# A nanobody against ribonuclease P protein component 1

Our target is ribonuclease P protein component 1 from Candidatus Woesearchaeota.

Target sequence: MSCNMPLVEQLLRGELIGLHARVVSSRNSYNAGIEGRVVYETRNTLTIQHGGREKRIIKKNCVLEFEFKNRRVIIKGDWLVARPEERTKSRVKLVK

Starting nanobody, numbered sequentially along its chain: EVQLVESGGGLVQAGGSLRLSCVASGISLSDNTLAWYRQPPGNERDWVATIYEGYPSYADSVKGRFTVSRDNAKNTLYLQMNSLEPEDTATYYCWDFDAKIWGQGTLVTVSS

Every structure and binding outcome we look at here is a computer prediction, with no measurement behind it.

## CDR2 and the strand around target Val24

We begin with S57Y, which is predicted to impair binding severely. Ser57, in the binder's CDR2, rests against the target's Val24. With tyrosine there, the model cannot place the nanobody reliably, perhaps because the ring needs more room than this spot offers.

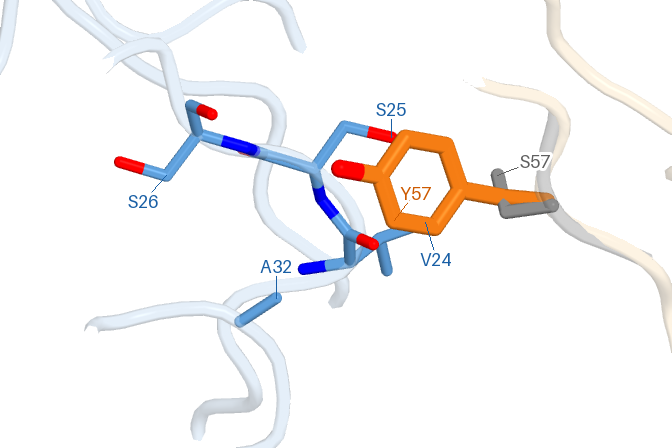
S57Y overlaid on the earlier pose near target Val24, Ser25 and Ser26, with the old side chain gray, the new one orange and target residues blue. Here and below, any dashes link polar atoms that lie close in one sampled model; some don't hold up in repeat predictions, and the text doesn't count them.

Next comes Y52F, and it is predicted to improve binding. The binder's Tyr52 lies against target Ser25, Ser26, Asn61, Cys62 and Val63, and hydrogen-bonds to the Asn61 backbone. Phenylalanine gives up that bond and keeps the packing. The ring seems to be what matters, while the hydroxyl may cost more to bury than it repays. This design becomes our template, the one we build on and compare with.

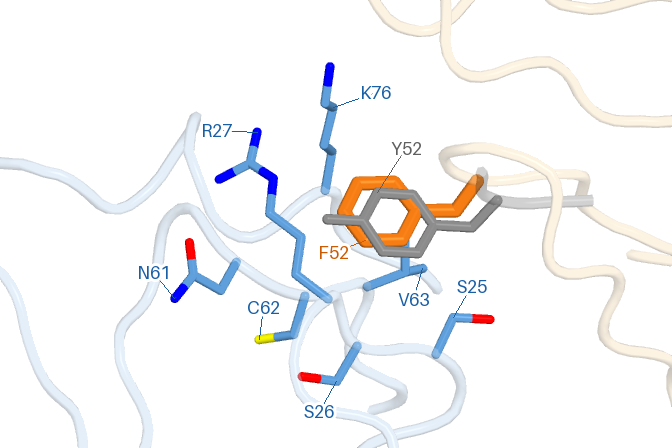
Y52F among target Ser25, Ser26, Asn61, Cys62 and Val63.

Now take T33K with F52I. Together they are predicted to impair binding sharply, and no dependable pose emerges. Thr33, in CDR1, hydrogen-bonds to the target's Lys76, so lysine here could bring like charges together. Isoleucine, meanwhile, removes the flat ring at 52. Either could be responsible.

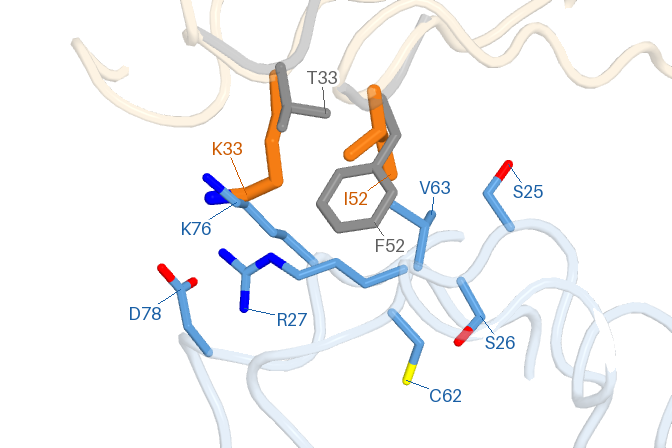
T33K and F52I overlaid on the earlier pose, with target Ser25, Val63 and Lys76.

## CDR2 and CDR3, from target Arg27 to Trp79

The pair E53W and F97W is predicted to impair binding greatly. In the template, Glu53 forms a salt bridge with target Arg27, and Phe97 of CDR3 sits against target Ile74, Lys76 and Trp79. The variant removes that charge and adds bulk at both sites, but its placement is too uncertain to tell us which matters.

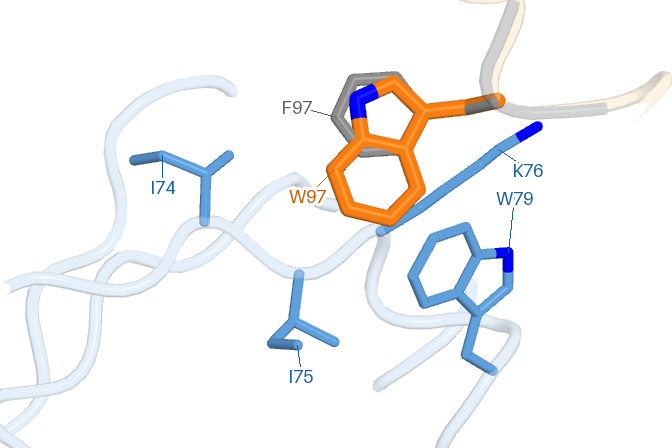
F97W overlaid on the earlier pose beside target Ile74, Ile75, Lys76 and Trp79.

With T50D and Y55P, both in CDR2, binding is predicted to be badly impaired. Thr50 only grazes target Val63, as Tyr55 does Ser25 and Ser26. Afterwards the nanobody sits differently: Asp50 meets target Trp79 and forms a salt bridge with Lys76, while Pro55 has no lasting contact. Notice that a new salt bridge can come with a poorer interface overall.

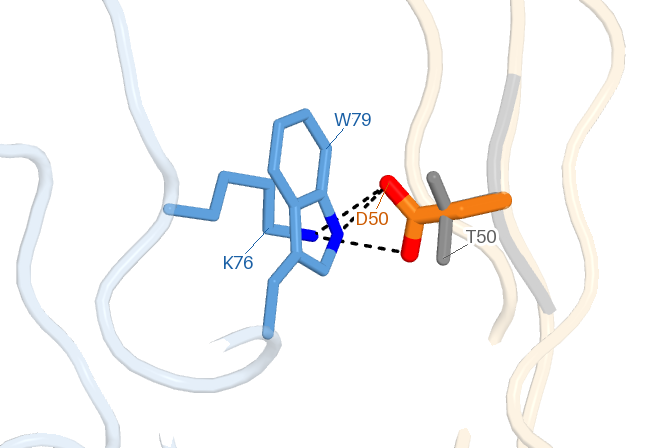
T50D with target Lys76 and Trp79, the old binder overlaid on the new pose.

S57P, on its own, is predicted to impair binding heavily. In this template, Ser57 touches target Val24 and hydrogen-bonds to Ser25. Proline leaves the pose unresolved, plausibly because its ring constrains the backbone and removes the amide hydrogen.

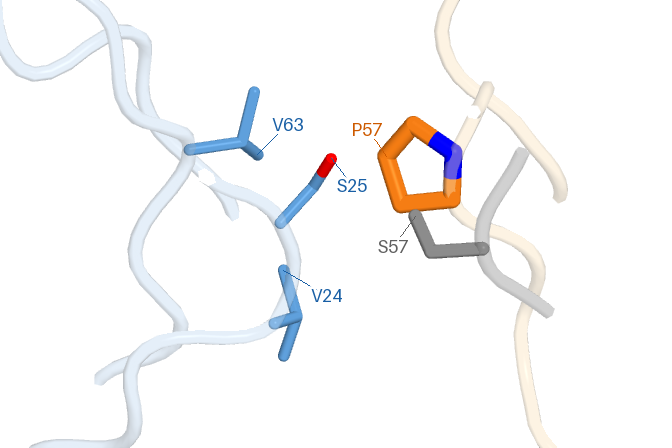
S57P near target Val24, Ser25 and Val63.

Then we have Y55F with S57A, a combination predicted to improve binding. Where Tyr55 only brushes the target, Phe55 makes a hydrogen bond to Ser25 through its backbone. Ala57 stays against target Val24 but loses serine's bond to Ser25. Elsewhere, binder Thr50 settles onto target Val63, and binder Lys63 comes near the like-charged Arg22. The loop may simply sit better, though we cannot divide the credit. Both mutations join the template.

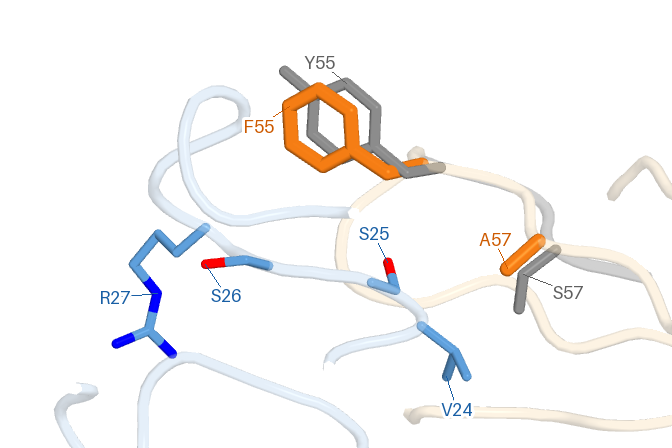
Y55F and S57A alongside target Val24, Ser25, Ser26 and Arg27.

## CDR3 and the surface around target Lys76

F55G together with D98W is predicted to impair binding drastically. The template has Phe55's backbone bond to target Ser25 and a salt bridge from Asp98 to target Lys76. Glycine may loosen CDR2, and tryptophan cannot supply the negative charge, but without a trustworthy pose these remain guesses.

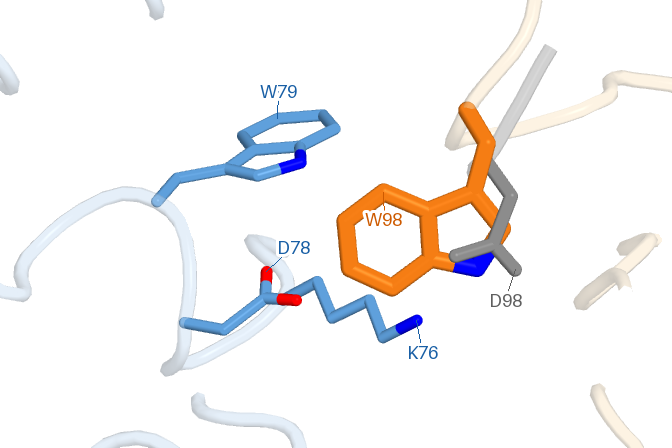
D98W overlaid on the earlier pose near target Lys76, Asp78 and Trp79.

What about F97V with K100W? Again, the pair is predicted to impair binding severely, and the model finds no convincing arrangement. Binder Phe97 covers target Ile74, Ile75, Lys76 and Trp79, while Lys100 lies along target Trp79 and Leu94. Valine may leave a gap at the first site, and tryptophan may crowd the second.

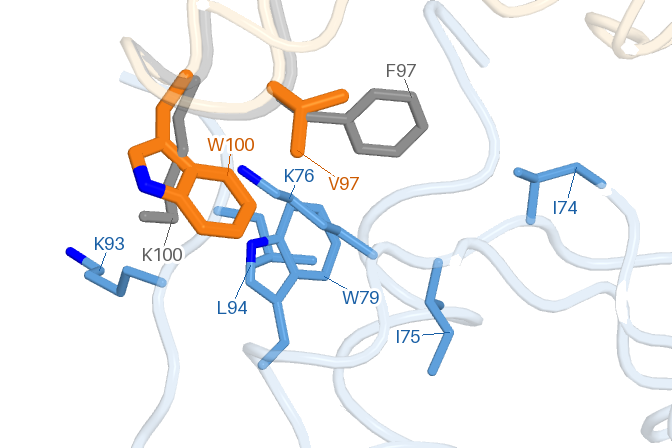
F97V and K100W overlaid on the earlier pose, with target Ile74, Lys76, Trp79 and Leu94.

Combining F55Y and K100E is predicted to impair binding by a wide margin. Tyr55 keeps the backbone bond to target Ser25 and adds contact with Arg27. Glu100 still reaches target Leu94 but loses Trp79, whose ring suits lysine's long, positively charged side chain. Binder Thr33 also loses its hydrogen bond to target Lys76. These losses may outweigh the relief of Asp98 moving away from target Asp78.

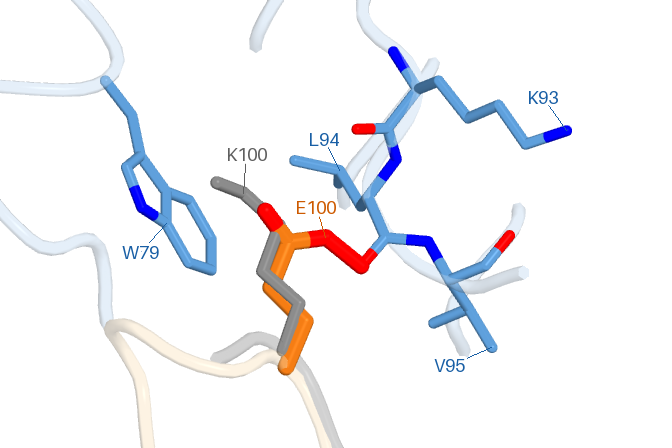
K100E near target Trp79, Lys93, Leu94 and Val95.

The next step is F97L alone, predicted to impair binding greatly. Leucine only skims target Val63, Ile74, Lys76 and Trp79, where phenylalanine fits closely from Ile74 to Trp79. Binder Asp98 gains packing against Lys76, but hydrogen bonds go from Thr33 to target Lys76 and from the Arg45 backbone to target Asn4. Being hydrophobic is apparently not enough here: the site seems to need a broad ring.

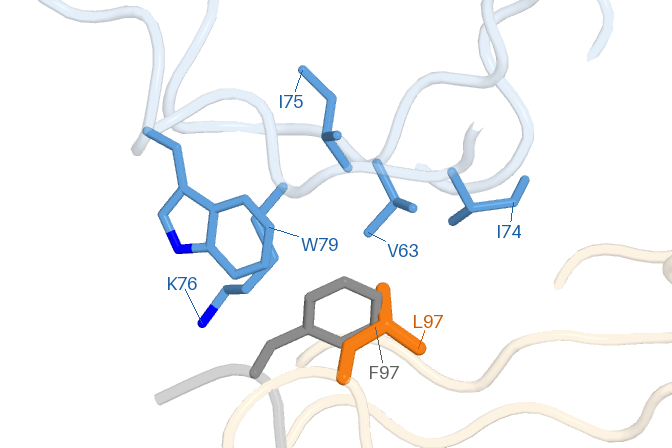
F97L with target Val63, Ile74, Ile75, Lys76 and Trp79.

## The aromatic contacts of CDR2 and CDR3

For F52Y with K100D, binding is predicted to be strongly impaired, and the pose becomes uncertain. Phe52, whose target contacts by now include Arg27, regains the hydroxyl we have already seen disfavored. Short, acidic aspartate replaces the lysine that spans target Trp79 and Leu94. Both may contribute.

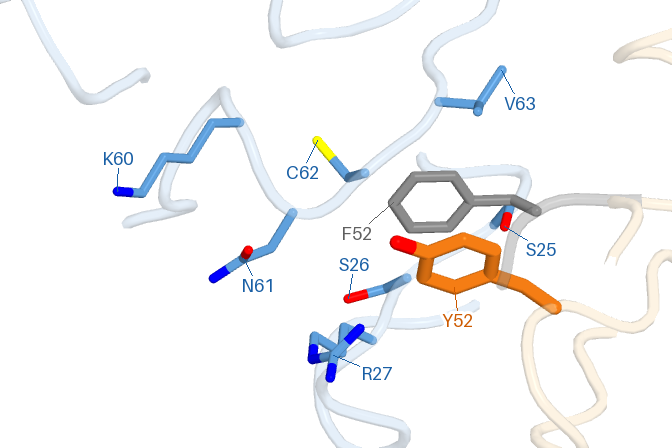
F52Y among target Ser25, Ser26, Arg27, Asn61, Cys62 and Val63.

Pairing F52Q with F55Y is predicted to impair binding markedly. Gln52 offers a hydrogen bond to target Ser25 in place of the ring's broad packing, and Tyr55 makes no steady contact. Binder Thr50 leaves target Val63, and the Arg45 backbone bond to target Asn4 disappears, although Asp98 presses closer to target Lys76. A polar contact looks like poor compensation for that much lost surface.

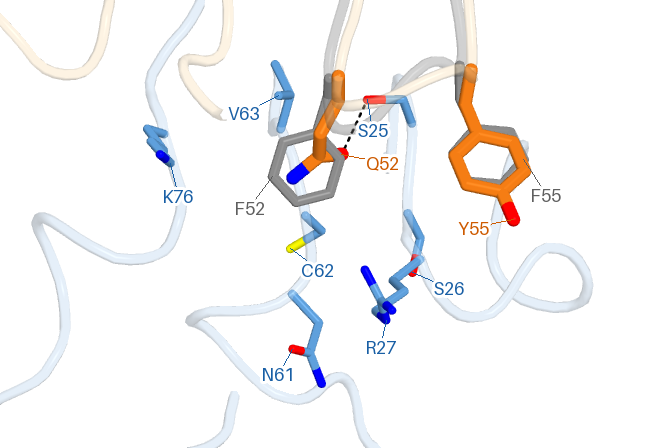
F52Q and F55Y near target Ser25, Ser26, Arg27 and Val63.

D98E is predicted to impair binding, though less dramatically. Glutamate keeps the salt bridge to target Lys76 and even escapes the nearby negative charge of target Asp78. So the contacts do not explain the result. The longer, more flexible side chain may be costlier to hold in place.

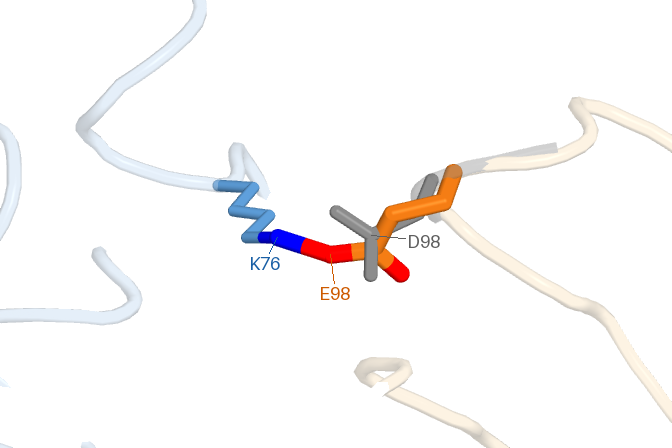
D98E beside target Lys76.

Now consider F55N with F97W, which is predicted to improve binding. Asn55 retains the backbone bond to target Ser25 and adds a hydrogen bond to the Ser26 backbone. Trp97 keeps phenylalanine's partners, extends to target Met5, and hydrogen-bonds through its backbone to target Trp79. The binder's Arg45 bond to target Asn4 is lost. Both mutations add contacts, so neither gets sole credit, and both enter the template.

Remember that F97W fares badly alongside E53W. That casts suspicion on losing Glu53, although the designs also differ at 55 and 57.

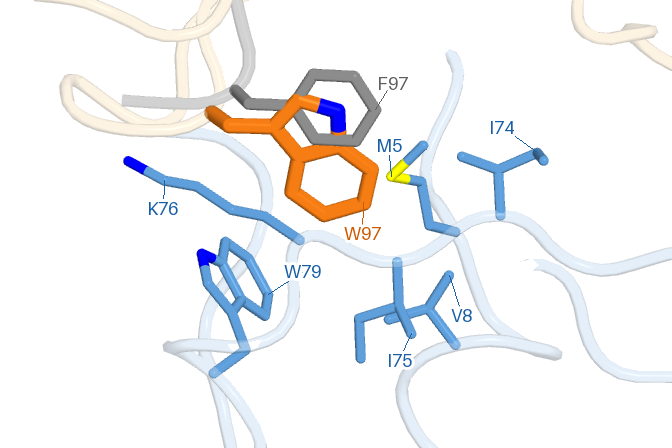
F97W with target Met5, Ile74, Ile75, Lys76 and Trp79.

T50W with F52H is predicted to impair binding severely, leaving no credible pose. Binder Thr50 and Phe52 both touch target Val63. Tryptophan may overfill that shared space, while histidine offers a smaller, more polar ring than phenylalanine.

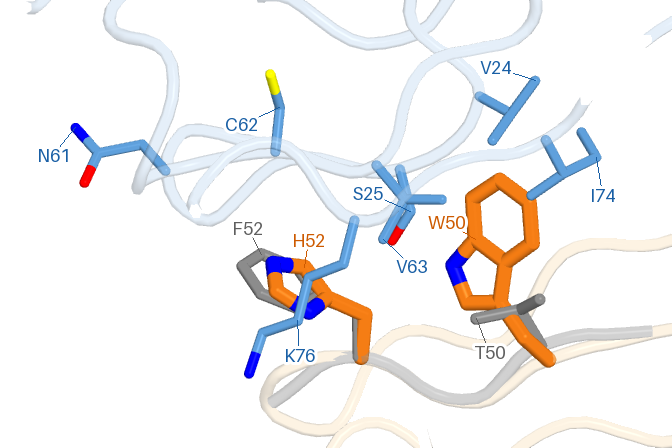
T50W and F52H overlaid on the earlier pose near target Ser25, Asn61, Cys62 and Val63.

## The whole interface

The best design carries Y52F, Y55N, S57A and F97W. It is predicted to bind far better than the starting nanobody, with a confidently modelled interface.

Final sequence: EVQLVESGGGLVQAGGSLRLSCVASGISLSDNTLAWYRQPPGNERDWVATIFEGNPAYADSVKGRFTVSRDNAKNTLYLQMNSLEPEDTATYYCWDWDAKIWGQGTLVTVSS

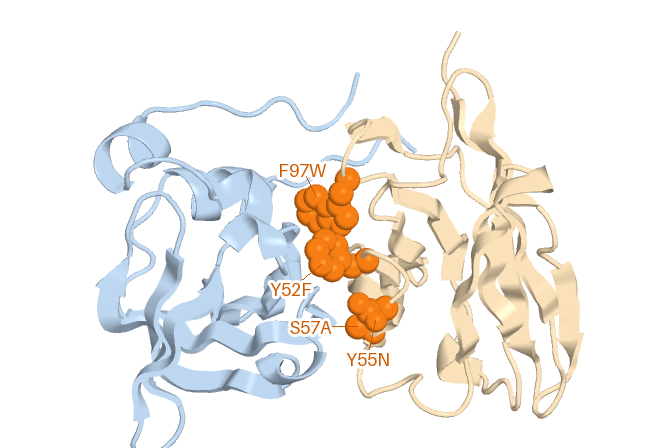
The final complex, with the target pale blue, the binder pale orange and the side chains that differ from the start as orange spheres.

So what does this target want? The predictions favor aromatic anchors at binder positions 52 and 97. At 52, that means phenylalanine, spanning target Ser25 to Arg27 and Asn61 to Val63. At 97, it means a large ring over target Ile74 to Lys76 and Trp79, with tryptophan also reaching Met5. Binder Tyr37, Trp95 and Trp102 join it around that methionine.

Around these anchors, the predictions favor complementary polar groups: Thr33 and Asp98 for target Lys76, Glu53 for target Arg27, and framework Glu44 for target Arg71, a pairing no step tests. They also favor keeping Lys100 against target Trp79. In CDR2, the preferred combination is compact Thr50 and Ala57, with Asn55 hydrogen-bonding to target Ser25 and Ser26.

The clearest things to avoid come from single mutations: tyrosine or proline at 57, the hydroxyl at 52, leucine at 97 and the longer acid at 98. Nonaromatic residues or histidine at 52, lysine at 33, aspartate or tryptophan at 50, proline or glycine at 55, and replacements for Glu53 or Lys100 also look unfavorable, but we see those only in pairs, so treat them as weaker warnings.